# Mutating a nanobody against UPF0122 protein CJ205_06865

The target, UPF0122 protein CJ205_06865 from Dolosicoccus paucivorans: MKDSEVASVSLEKMVRLNQLYSFYASLLTDRQREIFRMYYAEDFSLGEIAETIGISRQGVRDSLKRSEEALEHYETHLQLSKRRSRRQMILSDMEDLITDDSPLYPLIKQLHQMDVE

The starting binder, a 124-residue nanobody: QVQLVESGGGLVQTGDSLRLSCAASGRTFSISAMGWFRQAPGKERELVAAIILDDGVIYYADFAKGRFTISRDNAKNMLYLRMSSLKPEDTAVYYCAAQRFGYELLSPDDFNYWGQGTQVTVSS

The predicted pose of the binder on its target:
């Protein structure tokens, strides 16, 4: 496994998983959310998480793996992330068709904002 | 429809610190992420750091972790990159970039708006 390929896949995986987490975090257990945030949002190492949580490094890895699988499973069935992405691309296309003084401009802005709240 | 203007590049010595700034203007409400990329001579443009604007999540390339800090001033539409412990390997043109909503990844192809670039040269 090449270092550049590992780093590229890892970054894409981090971005995707954080996107899915934003939609489905409430469907994870409290422990899963805590470990996920420490690793993916706070950049803690597996060892730091293990020490903080009081479990083995392998236990941390297993929890992350199960959380990742759960997030992908929810997205497979609910598609909230995919549907938001497509909606946002459509809104961007609409934005390109108007000028800043269009009465549609504030409506397009509001629709963008709904997806980030 | 978004303009990005970088500043703060220059010639520095190994071990120095430098802060890059990026001013964003135009239709900034439609931007989902901002970041810094760099391109050294003979190399491909690569991500340095990015921040997701709605939730504040930050991503760093491995070479940047522990040495570089990305930050944003929402009120001024400014993006910053503080670089410390600079090495000759950090010599590159640094670009500010912005991603529209709907794009999901942080490769150069996923960013829609680019600044002109600012040269950072780190001498030994």
């Amino acid at each position: 496994m090449k270092d550049s390929e590992v780093a590229s896949v890892s970054l894409e995986k981090m971005v995707r998983l954080n996107q899915l987490y934003s939609f489905y975090a409430s469907l994870l257990t409290d422990r899963q959310r805590e470990i996920f945030r420490m690793y993916y949002a706070e950049d803690f190492s597996l060892g730091e998480i293990a020490e903080t949580i009081g479990i083995s490094r392998q236990g941390v890895r297993d929890s992350l793996k199960r959380s990742e699988e759960a997030l992908e499973h929810y997205e497979t069935h609910l598609q909230l992330s995919k549907r938001r992405s497509r909606r946002q691309m459509i809104l961007s296309d609409m934005e390109d068709l108007i000028t800043d003084d269009s009465p549609l401009y504030p409506l397009i802005k509001q629709l963008h904002q709904m997806d980030v709240e | 429809q978004v303009q990005l203007v970088e500043s703060g590049g220059g010639l520095v010595q190994t071990g120095d610190s430098l802060r890059l700034s990026c001013a964003a203007s135009g239709r900034t409400f439609s931007i989902s992420a901002m970041g810094w990329f760099r391109q050294a001579p003979g190399k491909e443009r690569e991500l340095v750091a990015a921040i997701i604007l709605d939730d504040g999540v930050i991503y760093y390339a491995d070479f940047a972790k522990g040495r570089f800090t990305i930050s944003r001033d929402n009120a001024k539409n400014m993006l910053y990159l503080r670089m410390s412990s600079l090495k000759p390997e950090d010599t590159a043109v640094y670009y500010c970039a912005a991603q529209r909503f709907g794009y999901e990844l942080l490769s150069p192809d996923d960013f829609n708006y680019w600044g002109q670039g600012t040269q950072v040269t780190v001498s030994s």

The largely helical site joins two main stretches of the target. Binder CDR2 and CDR3 meet the first, around Leu11, Met14 and Val15, while all three CDRs reach the second, from Ser85 to Val116. Numbering is sequential along each chain and follows no antibody scheme.

All structures and binding changes here are computed rather than measured. Each candidate adds mutations to the incumbent, the best binder so far.

## 1. p.Asp55Ser + p.Phe101Ser

Binder Asp55 in CDR2 has no stable contact, while Phe101 in CDR3 rests against target Gln88, His112 and Val116. The predicted affinity class is improved, and both mutations enter the incumbent.

Ser101 hydrogen-bonds to target Gln88 and, through its backbone, to Ser92. A small polar residue may suit these polar neighbours, though either mutation could be responsible.

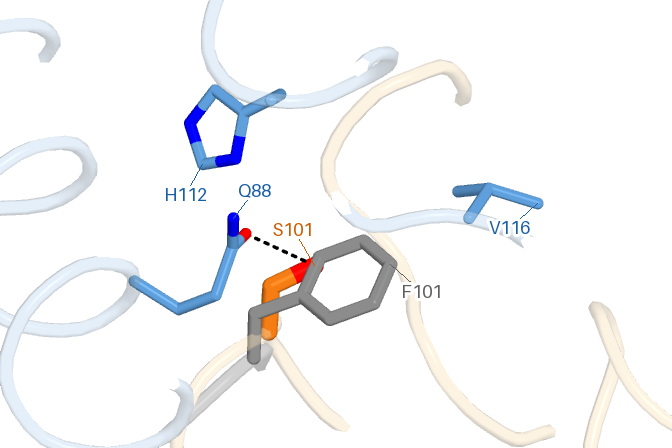
The p.Phe101Ser site, with the old side chain gray, the new one orange, and target Gln88, His112 and Val116 blue. Only one of the repeated predictions is pictured each time, with dashes for its possible hydrogen bonds; the text follows the consensus of the predictions, so the two can differ.

## 2. p.Gln99Arg + p.Leu106Thr

In CDR3, Gln99 has no lasting partner and Leu106 touches target Val15. As a result of these mutations, much predicted affinity is lost, and the incumbent stays.

Thr106 lies against target Leu11 and Glu12. Binder Ser30, Ser101 and Gly102 lose hydrogen bonds, which may outweigh new contacts made by Tyr59 and Tyr103.

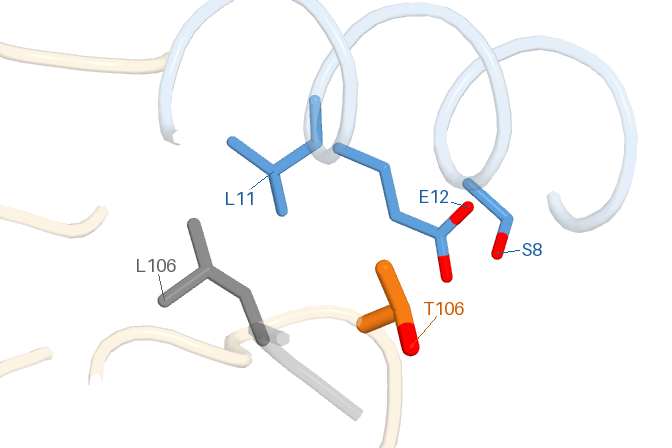
The p.Leu106Thr site with target Ser8, Leu11 and Glu12, the old binder overlaid on the new pose.

## 3. p.Tyr59His + p.Gly102Phe

Tyr59 in CDR2 covers target Leu11, Met14 and Val15 and hydrogen-bonds to Asn18. In CDR3, the Gly102 backbone bonds to target Ser85. With these mutations, binding would be expected to suffer severely, so neither is kept.

The binder cannot be placed reliably, leaving no contacts to interpret. Lost hydrophobic cover or crowding at the former glycine are both possible.

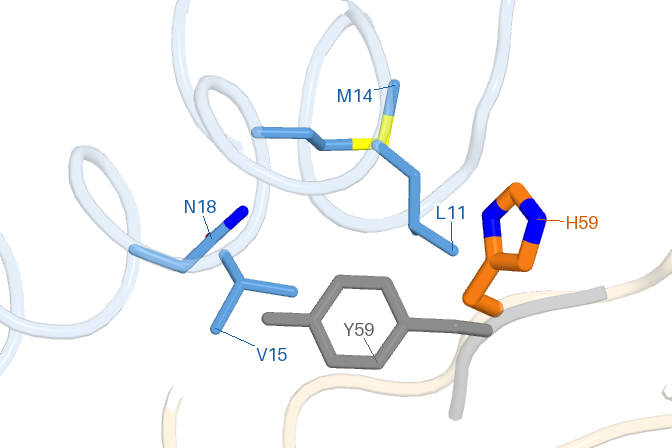
The p.Tyr59His site with target Leu11, Met14, Val15 and Asn18.

## 4. p.Leu106Thr + p.Pro108Asp

Binder Leu106 touches target Val15, while Pro108, also in CDR3, has no stable contact. The predicted affinity class is essentially unaltered, and the incumbent stands.

Thr106 meets target Glu12, and Asp108 finds no partner. Binder Ile52 and Leu105 take up target Val15, while Tyr59 and Gly102 lose hydrogen bonds. Gains and losses seem to cancel.

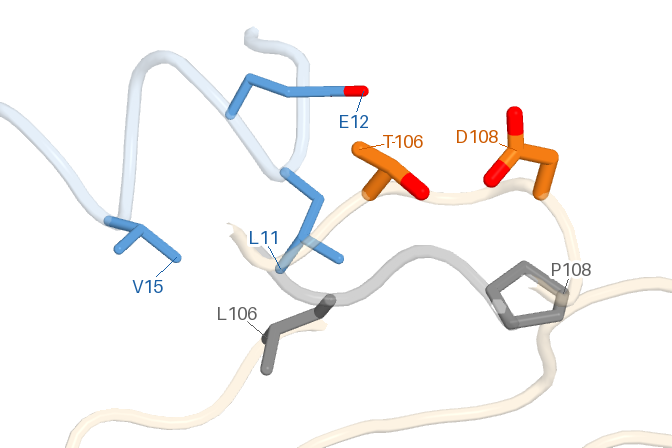
The p.Leu106Thr + p.Pro108Asp sites with target Leu11, Glu12 and Val15.

## 5. p.Ser101Pro + p.Tyr103Ser

In CDR3, Ser101 bonds to target Gln88 and Ser92, and Tyr103 leans on target Met89. As a result of this pair, modelled affinity is lost, and the candidate is dropped.

Pro101 still touches Gln88 but makes neither bond, consistent with its lack of a hydroxyl and backbone NH. Ser103 appears too short to reach Met89. Binder Arg100 also loses its salt bridge to target Glu95.

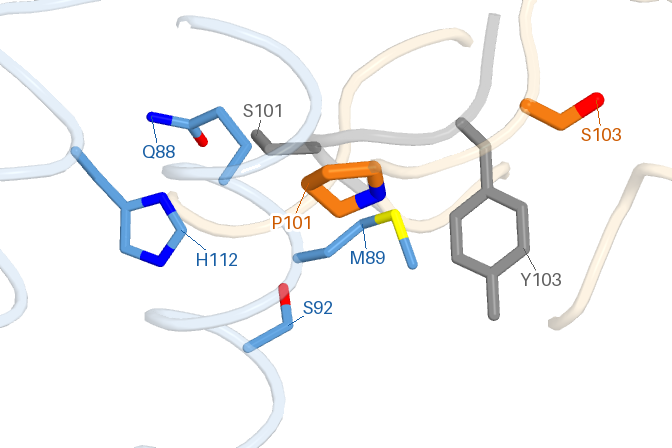
The p.Ser101Pro + p.Tyr103Ser sites with target Gln88, Met89, Ser92 and His112.

## 6. p.Ser30Gly + p.Ala33Leu

In CDR1, Ser30 hydrogen-bonds to target Glu95 and touches His112, while Ala33 has no steady partner. If both were mutated, predicted binding would be badly compromised, so the incumbent remains.

No trustworthy pose emerges. Glycine removes a hydroxyl and leucine may be too bulky, but both explanations are conjecture.

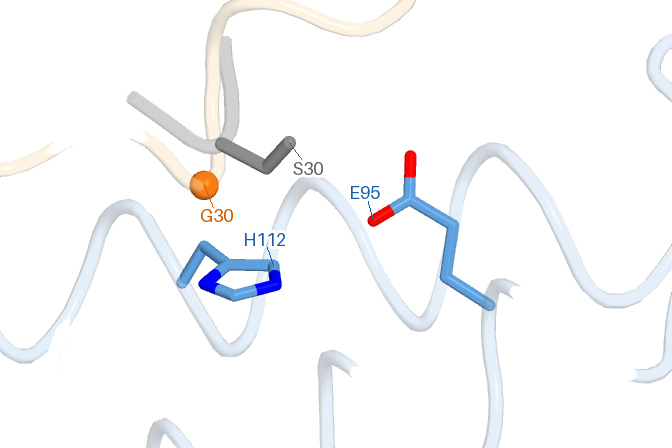
The p.Ser30Gly site with target Glu95 and His112.

## 7. p.Ala33Val + p.Leu106Thr + p.Pro108Asp

Of these binder residues, only Leu106 steadily touches the target, at Val15. The computed affinity class is improved, and all three mutations are carried forward.

Val33 only grazes target Val15, as Thr106 does Glu12. However, binder Leu47 and Ala50 now meet target Leu11, and Ile52 meets Val15, although Tyr59 and Ser101 each lose a hydrogen bond. Candidate 4 differs only in lacking p.Ala33Val, so valine earns the credit in this background, perhaps by reseating the binder on the hydrophobic patch.

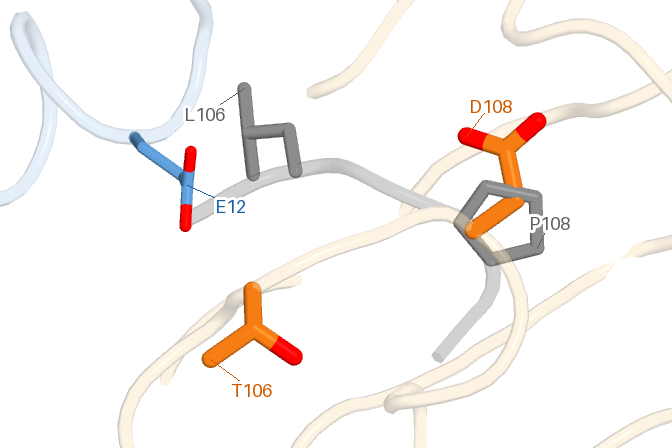
The p.Leu106Thr + p.Pro108Asp sites with target Glu12, the old binder overlaid on the new pose.

## 8. p.Val57His + p.Ser101Ala

Val57 in CDR2 sits against target Met14 and Ala41, and binder Ser101 against Gln88. As a result of the mutations, predicted affinity falls, and neither is kept.

His57 hydrogen-bonds to target Asn18 but leaves Met14, while Ala101 still touches Gln88. The new bond may not repay the lost hydrophobic contact, though alanine could share the blame.

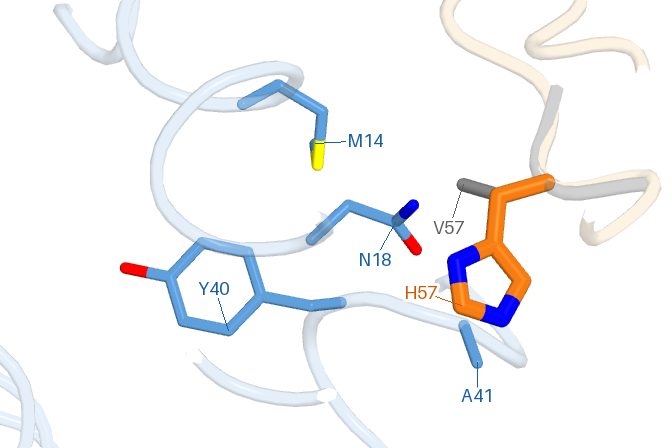
The p.Val57His site with target Met14, Asn18, Tyr40 and Ala41.

## 9. p.Ile52Thr + p.Ser101Ala

Ile52 in CDR2 contacts target Met14, Val15 and Asn18, and binder Ser101 contacts Gln88. If these mutations were made, binding would be expected to weaken, so the incumbent holds.

Thr52 merely brushes Val15, suggesting that threonine is too small and polar here. Ala101 touches Gln88 and makes a backbone bond to target Ser92, but its own effect is again not isolated.

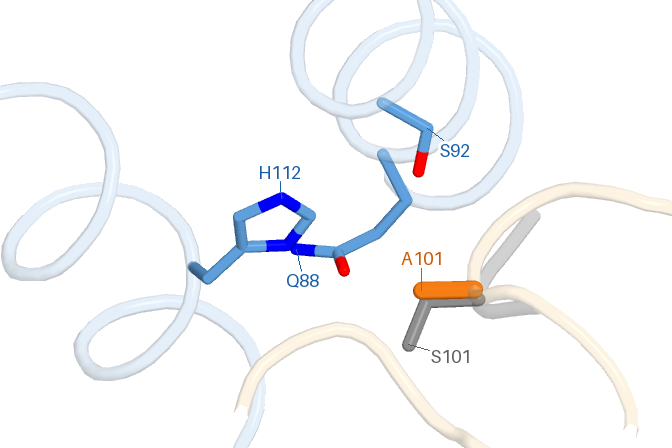
The p.Ser101Ala site with target Gln88, Ser92 and His112.

## 10. p.Ile58Pro + p.Gln99Arg

Ile58 in CDR2 grazes target Met14, and binder Gln99 has no stable contact. The predicted affinity class is improved, making this the incumbent.

Pro58 lightly touches target Met14, Tyr40 and Ala41, while Arg99 has no partner. Binder Tyr59 gains contact with target Val9, and binder Leu105 with Glu12. Proline may steady CDR2, but the mutated residues' contacts explain little.

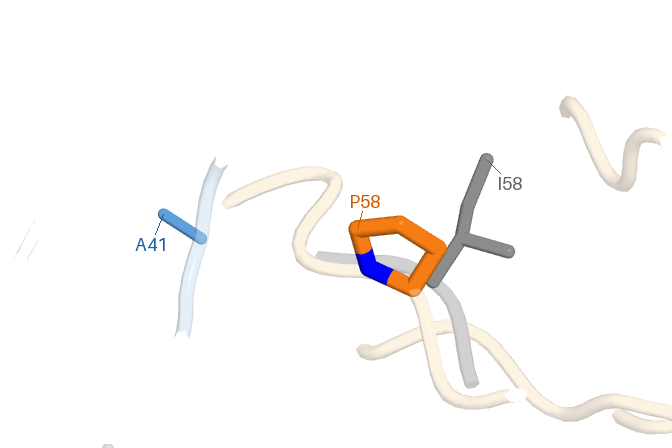
The p.Ile58Pro site with target Ala41.

## 11. p.Arg27Pro + p.Ser30Arg

Arg27 in CDR1 bonds to the target backbone at Glu95 and Ile98, pairs with Asp100 and lies against Tyr105. Binder Ser30 bonds to Glu95. As a result of these mutations, computed affinity drops sharply, and both are discarded.

Pro27 retains only a faint touch on target Tyr105. Arg30 forms a salt bridge with Glu95, but binder Arg100 loses its own, so probably little offsets the missing Arg27 network.

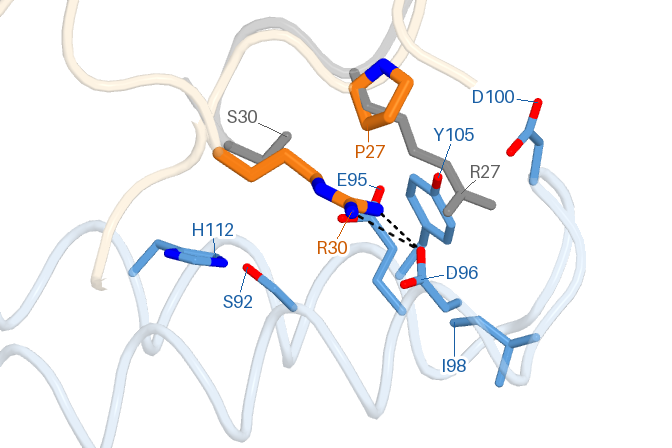
The p.Arg27Pro + p.Ser30Arg sites with target Ser92, Glu95, Asp96, Ile98, Asp100, Tyr105 and His112.

## 12. p.Tyr59Arg + p.Ser107Ile

Binder Tyr59 now lies along target Val9, Ser10, Leu11 and Met14, bonding to the Val9 backbone. In CDR3, the Ser107 backbone bonds to target Glu12. With both mutated, predicted binding would be greatly compromised, so the incumbent stays.

Arg59 preserves the bond and most contacts, but Ile107 disengages, and binder Ser30 and Tyr103 lose contacts too. Placing a charge against hydrophobic residues may add to the cost.

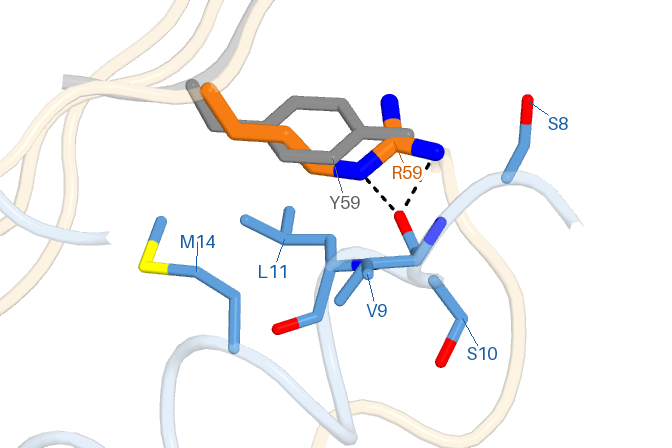
The p.Tyr59Arg site with target Ser8, Val9, Ser10, Leu11 and Met14.

## 13. p.Ser30Tyr + p.Asp54Tyr + p.Tyr59Phe

Binder Ser30 and Tyr59 bond to target Glu95 and Val9 respectively, and Asp54 in CDR2 touches target Val116. The predicted affinity class is heavily compromised, and nothing is carried forward.

Tyr30 spreads over target Leu91, Ser92, Glu95 and His112, while Tyr54 and Phe59 keep their predecessors' packing. Both hydrogen bonds vanish, however, as do binder Arg100's bonds to Ser92 and Glu95. Extra packing seems a poor substitute for these polar links.

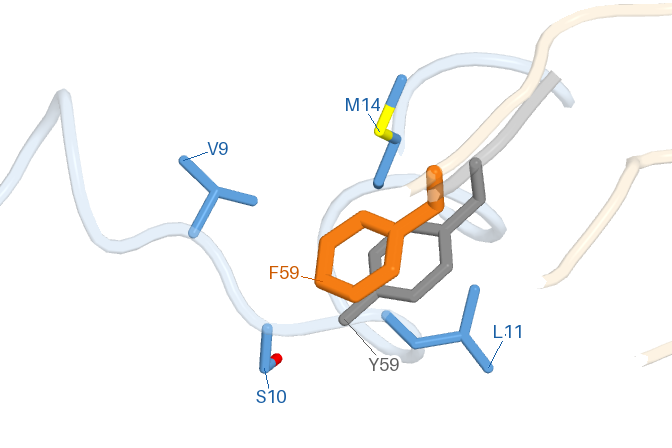
The p.Tyr59Phe site with target Val9, Ser10, Leu11 and Met14.

## 14. p.Tyr59Leu + p.Leu105Asp

Binder Tyr59 covers target Val9 to Leu11 and Met14, while Leu105 in CDR3 touches target Leu11 and Glu12. As a result of the pair, modelled affinity is lost, leaving the incumbent unchanged.

Leu59 reaches only Leu11 and Met14. Asp105 has no stable contact, plausibly because Glu12 repels it, and binder Leu47 loses its hold on Leu11.

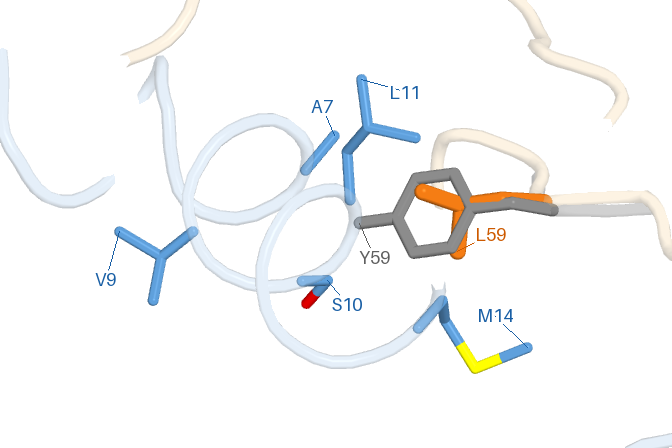
The p.Tyr59Leu site with target Ala7, Val9, Ser10, Leu11 and Met14.

## 15. p.Phe29Asn + p.Ser30Tyr + p.Tyr59Ile

Phe29 in CDR1 nestles among target Glu95, Tyr105, Lys109 and His112, while binder Ser30 and Tyr59 bond to Glu95 and Val9. If all three were mutated, binding would be expected to weaken, so none is kept.

The pose shifts. Asn29 makes only a backbone bond to His112, Ile59 loses Val9, and binder Arg27 loses its bonds to the target backbone. Tyr30 packs broadly and bonds to Glu95, apparently without making up the difference.

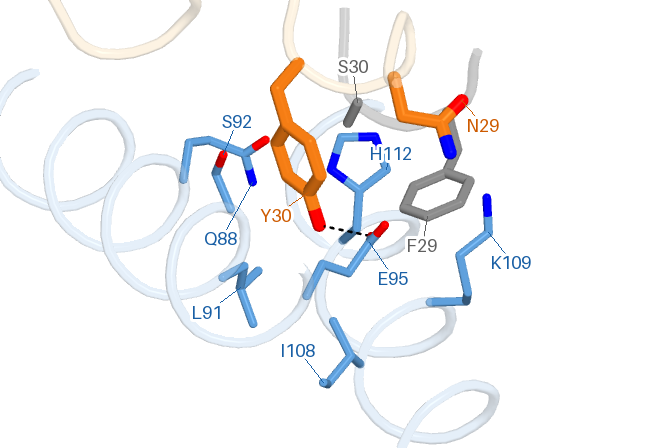
The p.Phe29Asn + p.Ser30Tyr sites with target Gln88, Leu91, Ser92, Glu95, Ile108, Lys109 and His112.

## What this target wants

The best design is candidate 10: QVQLVESGGGLVQTGDSLRLSCAASGRTFSISVMGWFRQAPGKERELVAAIILDSGVPYYADFAKGRFTISRDNAKNMLYLRMSSLKPEDTAVYYCAARRSGYELTSDDDFNYWGQGTQVTVSS

It carries p.Ala33Val + p.Asp55Ser + p.Ile58Pro + p.Gln99Arg + p.Phe101Ser + p.Leu106Thr + p.Pro108Asp. Its interface is confidently modelled, and its predicted binding is far better than the starting binder's.

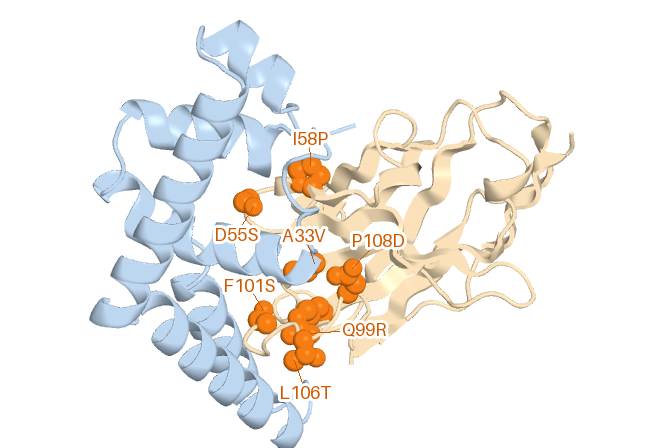
The final complex, with the target pale blue, the binder pale orange and the mutated side chains as orange spheres.

Around target Leu11, Met14 and Val15, the predictions favor hydrophobic cover from binder Leu47, Ala50, Ile52, Val57 and Leu105, supported by Val33. Binder Tyr59 supplies both a ring and a hydrogen bond. Every candidate replacing it fares worse, though each carries other mutations too.

Around acidic target Glu95, Asp96 and Asp100, they favor arginines at binder positions 27 and 100, aromatic Phe29 and small, polar Ser30. Nearby, binder Ser101 suits target Gln88 and Ser92, and binder Tyr103 covers Met89 and bonds to Asp93.

The predictions argue against adding charge or polarity to the binder residues covering the hydrophobic patch, removing the aromatics at 29, 59 and 103, or gaining packing at the expense of the arginines' bonds. They also favor judging mutations in context, since p.Gln99Arg and p.Leu106Thr fare badly as a pair in candidate 2, yet both belong to the best design.